# Reading a nanobody's interface with a bacterial killer protein

The starting design is a 119-residue nanobody directed at a bacterial plasmid maintenance system killer protein.

Target: MSAPPFELLFTTEAEKVIVDLRSQQQFASKFKKVRKALRLLEQEGPRHPGSHSHDDKSVPGPEGATLWESYVENRTPSAWRIWWIYGPGEGQLTIVTIGPHP

Starting nanobody: QVQLQESGGGLVQAGGSLRLSCAASGTILIFQSMGWYRQAPGKQREWVAGISTTDITKYADFVKGRFTISRDNAKNTVFLQMNSLKPEDTAVYYCNRVRFNSGRAEGPWGKGTQVTVSS

Predicted complex (target, then binder):
């Protein structure tokens, strides 16, 4: 098992979301929360209690990998999450997408 | 393909300052951990500083306090502000993608930018 700090990798979808959040004033607060949540995953790891990470058994990740989700903000039904997978390399997390829970 | 171009080197007297730039094309740098490296003649290339995708910074022991790594994501550029330069800092400086935890470079090397510090 890899331990923090992790290296974060981003899919094209995740990159687009983050760029869009940064470019729009109405999302300035959300962007800050997303950056904070990403920093927590990077520096403390996905098992840190503040991330509230759990696997999403109902939706398989890319190439069949287990998809995990972590909260960006307080846990409400509409709270934004970061969806991610371990890997592809040792000590890496790949951020798949970010957004409100469907 | 990521293309990185270093600039901002030059000749400076000891105690002086330089600001190096690393401009990227073909990728958006905010999603990359980036590092600065240097290589003096006859020596191995060595890691100088790193900045993570979330802007956490780290420095080699020999440059702590004198150099500052930063990035301007609007310009897609990483910087190394070098103050209180010493003749020992004379080297070609390179930027590259980095495994932030180890300092290991992960991409191809550019031409670099020469920094020369006279005594």
């Amino acid at each position: 098992m890899s331990a923090p700090p992790f290296e974060l990798l981003f899919t094209t979808e995740a990159e687009k979301v983050i760029v869009d959040l940064r470019s729009q004033q109405q999302f300035a607060s959300k962007f800050k929360k997303v950056r904070k949540a990403l920093r927590l995953l990077e520096q403390e790891g996905p098992r840190h209690p503040g991330s509230h990470s759990h696997d999403d058994k109902s939706v398989p990740g890319p190439e069949g990998a287990t998809l995990w989700e972590s909260y960006v903000e307080n846990r409400t039904p509409s709270a934004w999450r970061i969806w991610w997978i371990y890997g592809p390399g040792e000590g890496q997390l790949t951020i798949v997408t970010i957004g409100p829970h469907p | 393909q990521v293309q990185l171009q270093e600039s901002g080197g030059g000749l400076v007297q000891a105690g002086g300052s330089l600001r190096l730039s690393c401009a990227a094309s073909g990728t958006i740098l905010i999603f990359q951990s980036m590092g600065w490296y240097r290589q003096a003649p006859g020596k191995q290339r060595e890691w100088v500083a790193g900045i993570s995708t979330t802007d956490i910074t780290k420095y080699a022991d020999f440059v702590k306090g004198r150099f500052t790594i930063s990035r301007d994501n609007a310009k897609n550029t990483v910087f190394l502000q070098m103050n209180s330069l010493k003749p020992e800092d004379t080297a070609v400086y390179y930027c590259n993608r980095v495994r932030f935890n180890s300092g290991r470079a992960e991409g191809p090397w550019g031409k670099g930018t020469q920094v020369t510090v006279s005594s």

Numbering is sequential along each chain, without an antibody scheme. The binder's CDR1 rests F31 on the target's F10, E15, I18 and V19. CDR2 lies against the target helix bearing R35, R39 and E42, while CDR3 hydrogen-bonds to the target backbone at P5, E7 and E90.

Every structure and outcome here is a computer prediction, with nothing measured in a lab. Each round mutates the binder and compares it with the reference, the best design so far.

## Round 1

Q: Binder R99 in CDR3 hydrogen-bonds to the backbone of target E90. What does R to Y at position 99 do?

A: Predicted affinity is lower, and the mutation is dropped. No reliable pose emerges, but tyrosine may lack the reach and charge that suit arginine to this spot.

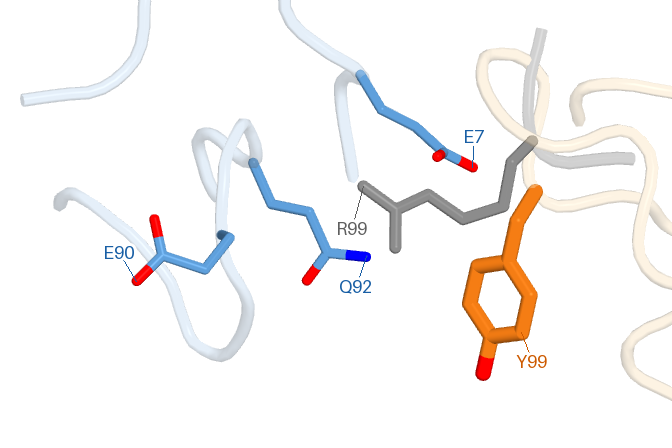
R to Y at position 99 near target E7, E90 and Q92, with the old side chain gray, the new one orange and target residues blue. Only one of the repeated predictions is pictured each time, with dashes for its possible hydrogen bonds; only those that persist from model to model count as bonds in the text.

## Round 2

Q: Binder T53 touches target F10 and makes a backbone hydrogen bond to R35, while binder N101 bonds to target P5's backbone. What about T to V at position 53 with N to V at position 101?

A: The pair is predicted to strengthen binding and becomes the reference. V53 keeps its contacts and adds a backbone bond to target E42; V101 packs against target P5. Nonpolar side chains plausibly suit both rings, though neither mutation can be credited alone.

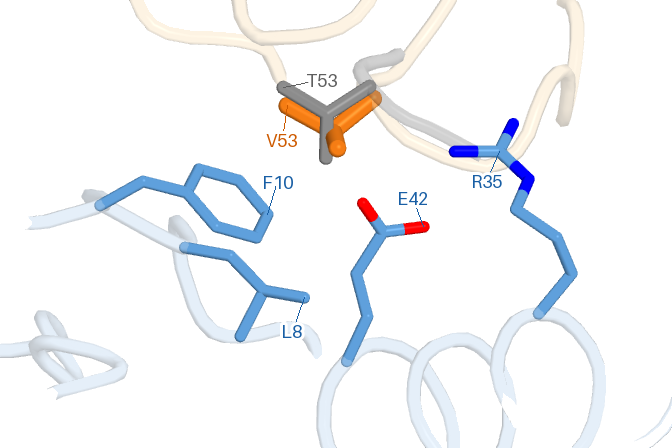
T to V at position 53 near target L8, F10, R35 and E42.

## Round 3

Q: In CDR1, I30 grazes target I18, R22 and R35, and binder F31 covers target F10, E15, I18 and V19. How do I to M at position 30 and F to A at position 31 fare?

A: The predicted effect is negative, so the reference stays. M30 packs against the target's I18, R22 and F31, but A31 retains only E15, and binder V53 loses its bond to E42. The lost aromatic coverage may go uncompensated here.

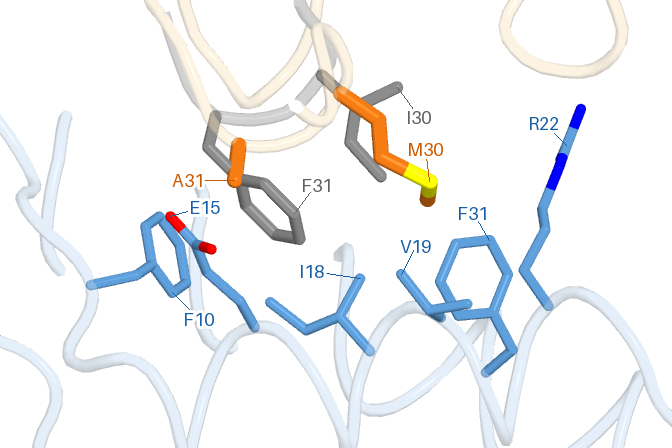
I to M at position 30 and F to A at position 31 near target F10, I18 and R22.

## Round 4

Q: Binder I28 brushes target V19, F31 fills its patch, and Q32 has no steady partner. What follows from I to N at position 28, F to A at position 31 and Q to K at position 32?

A: Predicted affinity is higher, and all three are carried forward. N28 hydrogen-bonds to target E15 and packs against it and V19, K32 forms a salt bridge with E15, and A31 touches F10 and E15. Polar partners for this glutamate may outweigh the missing ring, although the mutations are not separated.

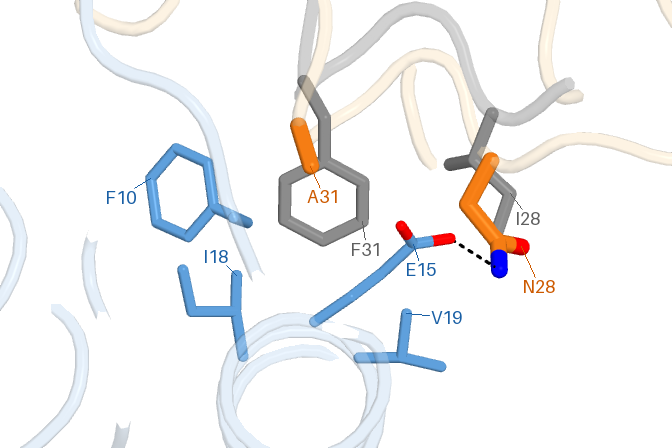
I to N at position 28 and F to A at position 31 near target F10, E15 and V19.

## Round 5

Q: Binder I56 lies against target R39 and Q43. Does I to V at position 56 matter?

A: It is predicted to be harmless but no improvement, and is not kept. Valine reaches the same residues, so isoleucine's extra carbon seems dispensable.

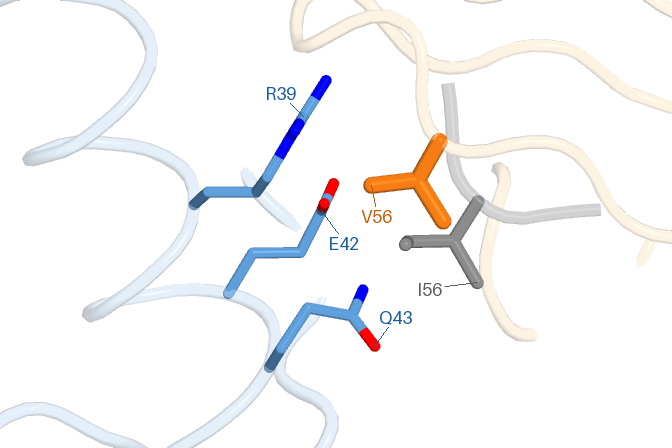
I to V at position 56 near target R39, E42 and Q43.

## Round 6

Q: Binder N28 hydrogen-bonds to target E15 and touches V19. What happens with N to R at position 28?

A: This is predicted to weaken binding, so N28 stays. Arginine touches both residues but forms neither a hydrogen bond nor a salt bridge with E15, and binder V101 loses a backbone bond to target E7. Opposite charge apparently needs suitable geometry too.

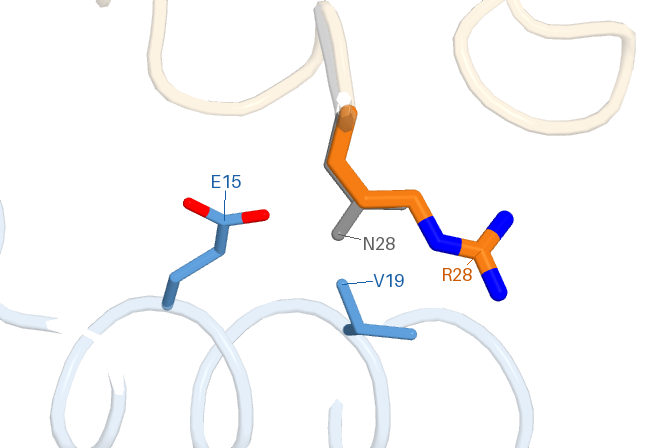
N to R at position 28 near target E15 and V19.

## Round 7

Q: Binder A31 touches target F10 and E15; V53 touches F10 and bonds through its backbone to R35. What about A to Y at position 31 with V to S at position 53?

A: Predicted affinity is far lower, and both are discarded. The complex cannot be placed with confidence. Tyrosine might crowd the remodelled CDR1, or serine might give up nonpolar contact with target F10.

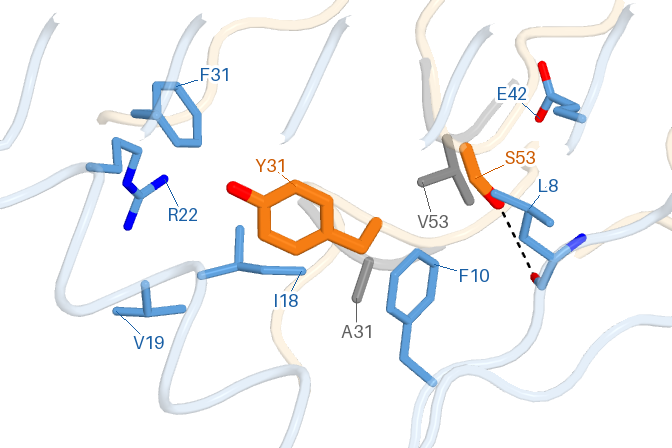
A to Y at position 31 and V to S at position 53 near target F10, I18 and V19.

## Round 8

Q: Binder I30 now packs against the target's I18, R22 and F31. What does I to M at position 30 do alone?

A: It is predicted to be helpful and joins the reference. M30 lies along target V19, R22 and S23 with a backbone bond to R22, and binder S102 gains a backbone bond to target E7. A flexible, unbranched side chain may follow the helix better. Round 3's setback therefore probably reflects the accompanying mutation or different surroundings.

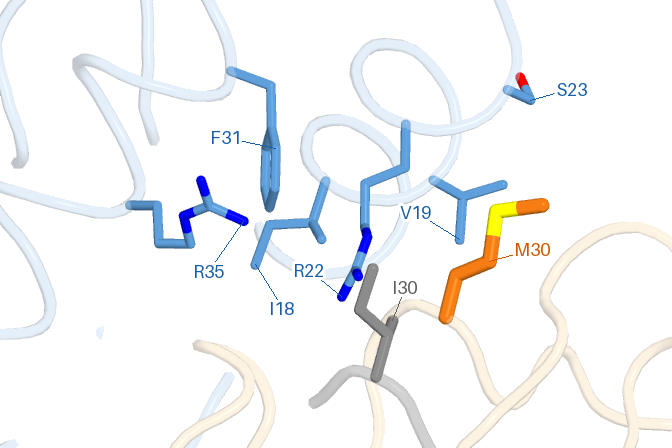
I to M at position 30 near target V19, R22 and S23.

## Round 9

Q: Binder V98 has no lasting target contact. What comes of V to I at position 98?

A: Predicted affinity is essentially unchanged, and V98 stays. Isoleucine also makes no steady contact, which likely explains the indifference.

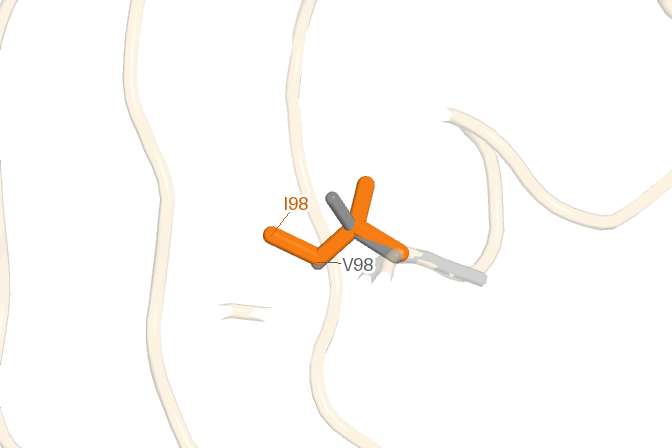
V to I at position 98, with no target residue close enough to draw.

## Round 10

Q: Binder I56 still rests on target R39 and Q43. How does I to Q at position 56 fare?

A: The predicted effect is neutral, leaving the reference in place. Q56 touches only R39, to which binder T54 gains a hydrogen bond. This site seems to accept a polar side chain.

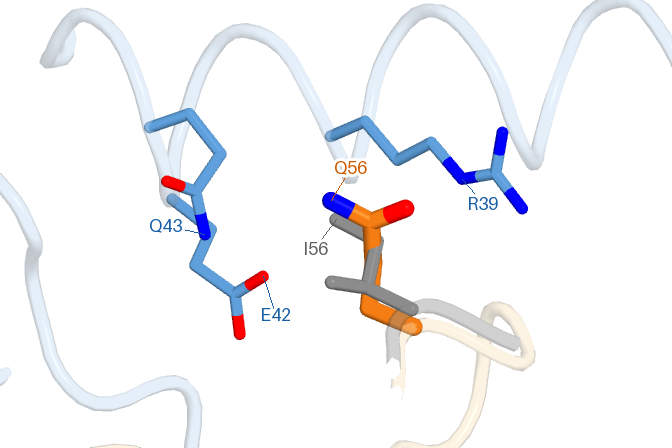
I to Q at position 56 near target R39, E42 and Q43.

## Round 11

Q: Binder M30 contacts target V19, R22 and S23, A31 contacts E15 and I18, and V101 contacts P5 and E7. What about M to Y at position 30, A to M at position 31 and V to Y at position 101?

A: Together they are predicted to weaken binding greatly and are dropped. M31 adds target F10 and Y101 hydrogen-bonds to E42, but Y30 loses S23, Y101 loses E7, and the backbone bonds from binder positions 30 and 53 to R22 disappear. The added bulk may push the loops out of place.

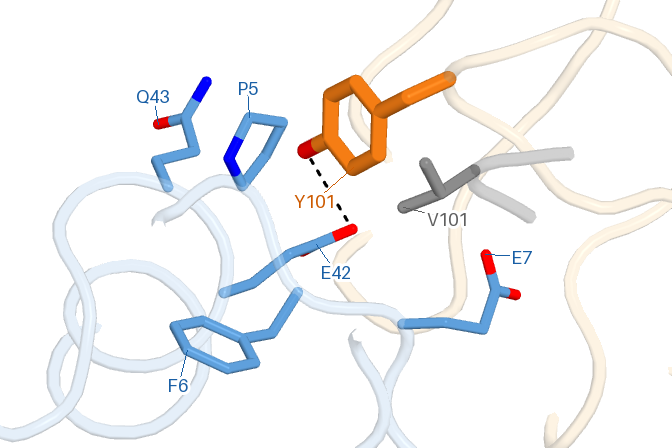
V to Y at position 101 near target P5, E7 and E42.

## Round 12

Q: Binder V53 sits on target F10 and I18, with a backbone bond to R22. What does V to F at position 53 do?

A: Predicted affinity is much lower, so valine stays. F53 keeps those contacts and adds target L8 and L38, while binder T54 loses L38. The contacts alone do not explain so large a drop; the ring may fit too tightly.

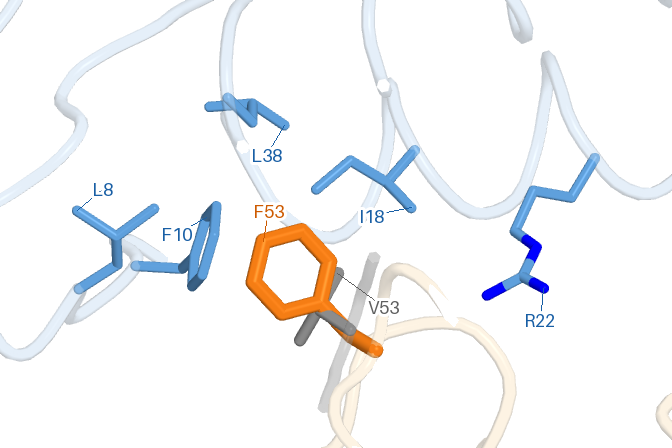
V to F at position 53 near target L8, F10, I18 and L38.

## Round 13

Q: With binder I56 against target R39 and Q43, what about T to replace it, that is, I to T at position 56?

A: Predicted binding is about the same, and the reference stands. T56 only skims target R39 and E42, suggesting that packing here contributes little.

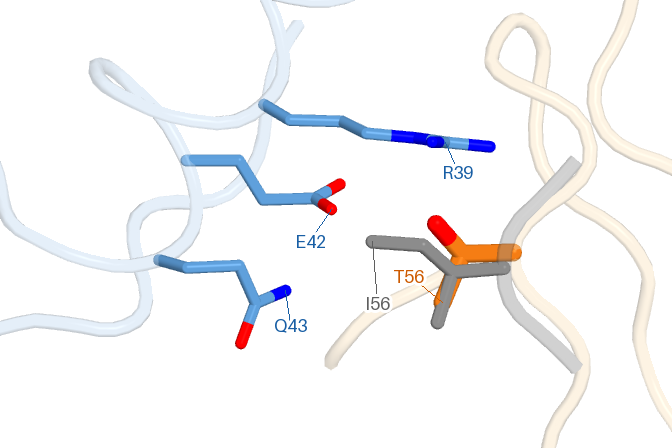
I to T at position 56 near target R39, E42 and Q43.

## Round 14

Q: Binder S52 makes only glancing contact with target E42. What follows from S to G at position 52?

A: The predicted effect is positive, giving a new reference. Glycine has no steady contact itself, but binder F100 now packs against target E42, and D55 takes over from T54 in packing against R35. Extra room or backbone freedom may let neighbours settle.

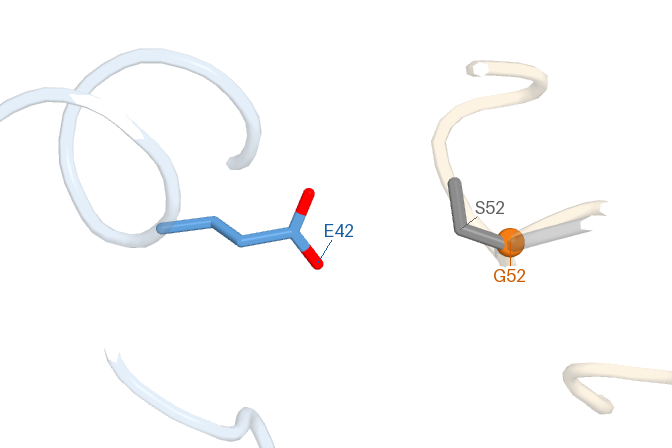
S to G at position 52 near target E42.

## Round 15

Q: Binder A31 touches target E15 and I18, D55 forms salt bridges with R22 and R35, and V101 meets P5 and E7. What about A to P at position 31, D to T at position 55 and V to T at position 101?

A: The set is predicted to be very harmful and is discarded. No dependable pose results. Losing aspartate's charge, constraining CDR1 with proline or making position 101 polar could each contribute.

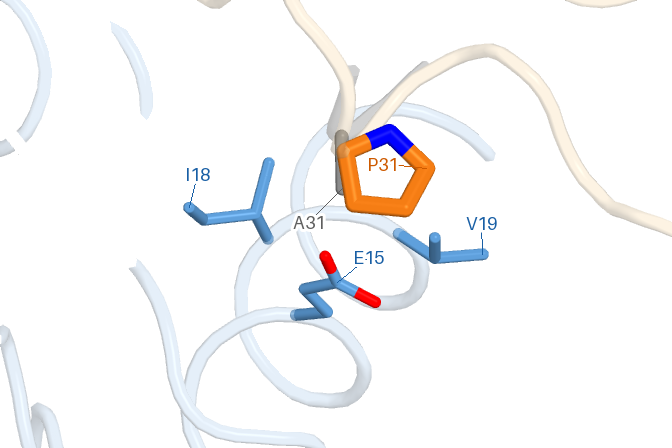
A to P at position 31, overlaid on the reference pose near target E15, I18 and V19.

## Round 16

Q: Binder V101 packs against target P5 and E7 and bonds to E7 through its backbone. How does V to K at position 101 fare?

A: Predicted affinity is lower, and V101 stays. Lysine keeps the E7 contacts without forming a salt bridge, and trades packing on P5 for a bond to its backbone. Binder S102 loses its bond to target E7, so compact valine may seat the loop better.

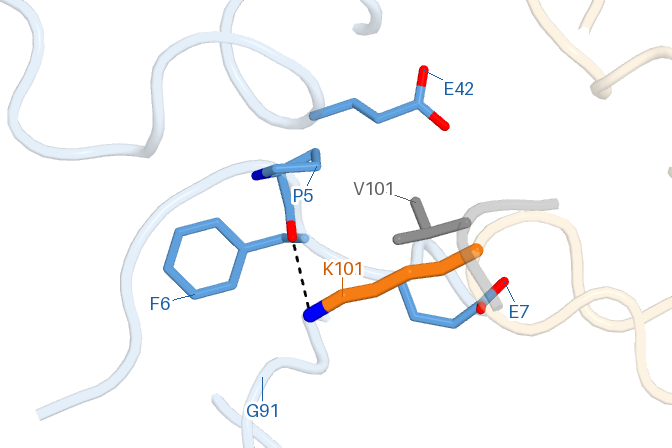
V to K at position 101 near target P5, E7 and E42.

## Round 17

Q: Binder K32 pairs with target E15, G52 has no steady partner, and F100 contacts E7 and E42. What about K to Y at position 32, G to S at position 52 and F to R at position 100?

A: They are predicted to weaken binding sharply, and none is kept. The pose is too uncertain to read. The set removes a salt bridge and an aromatic ring and reverses round 14, so the cost may be shared.

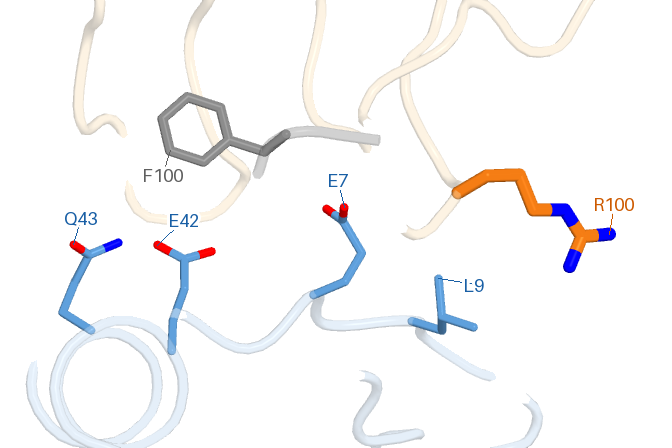
F to R at position 100, overlaid on the reference pose near target E7, L9 and E42.

## Round 18

Q: Binder N28 touches target V19, M30 lies along V19, R22 and S23, and D55 pairs with R22 and R35. What about N to H at position 28, M to K at position 30 and D to E at position 55?

A: The predicted effect is strongly negative, and the reference holds. Without a trustworthy pose the cause is open: lysine might be repelled by target R22, or the longer glutamate might misplace its charge.

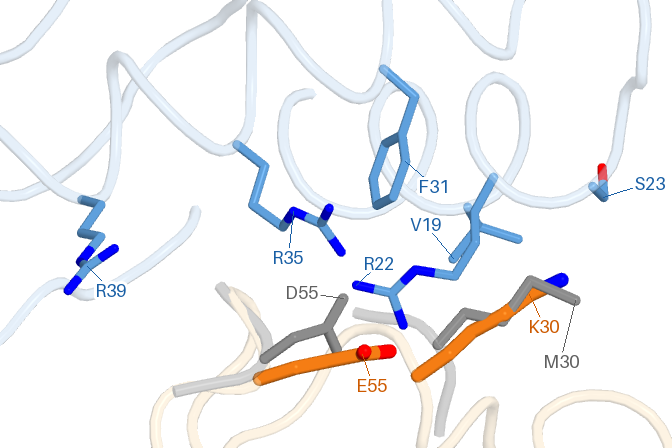
M to K at position 30 and D to E at position 55 near target V19, R22 and R35.

## Round 19

Q: Binder A31 nestles against target E15 and I18. What does A to K at position 31 do?

A: Predicted affinity is far lower, so alanine stays. No convincing pose is found. Despite the nearby glutamate, a long charged side chain probably fits poorly against target I18.

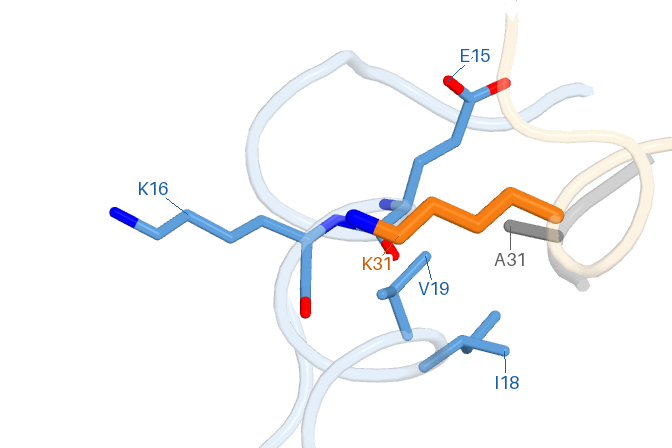
A to K at position 31, overlaid on the reference pose near target E15, K16 and I18.

## The best design

The round 14 design is best overall, with a confidently modelled interface and far higher predicted affinity than the start. It carries N28, M30, A31, K32, G52, V53 and V101.

Final nanobody: QVQLQESGGGLVQAGGSLRLSCAASGTNLMAKSMGWYRQAPGKQREWVAGIGVTDITKYADFVKGRFTISRDNAKNTVFLQMNSLKPEDTAVYYCNRVRFVSGRAEGPWGKGTQVTVSS

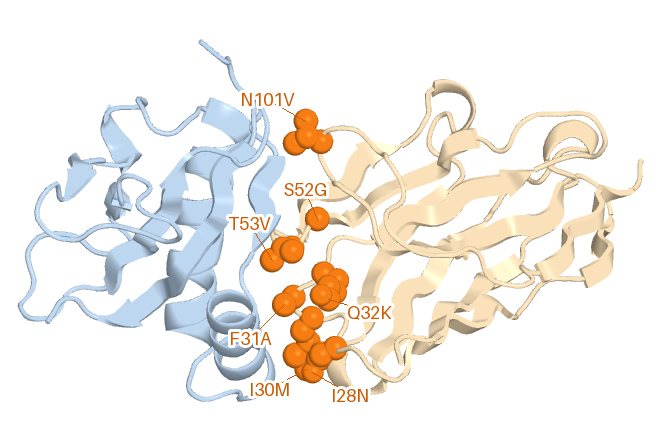
The final complex, with the target pale blue, the binder pale orange and side chains that differ from the start as orange spheres.

## What this target wants

The predictions favor modest nonpolar side chains on the target's hydrophobic patch: binder A31 against I18, V53 against F10 and I18, and flexible M30 along V19, R22 and S23, with N28 beside V19. Around it they favor complementary charges, with binder K32 at target E15 and D55 between R22 and R35, though neither is tested alone.

In CDR2, glycine is preferred to serine at position 52, and T54 rests on target L38 and R39. In CDR3, the models favor R99 over tyrosine and compact V101 beside target P5, with binder positions 100 to 102 making backbone bonds to E7. Positions 56 and 98 tolerate the substitutions tried.

The predictions argue against phenylalanine at binder position 53 and long positive side chains at 28, 31 or 101, even near a glutamate. They favor a close fit over simply touching more of the target.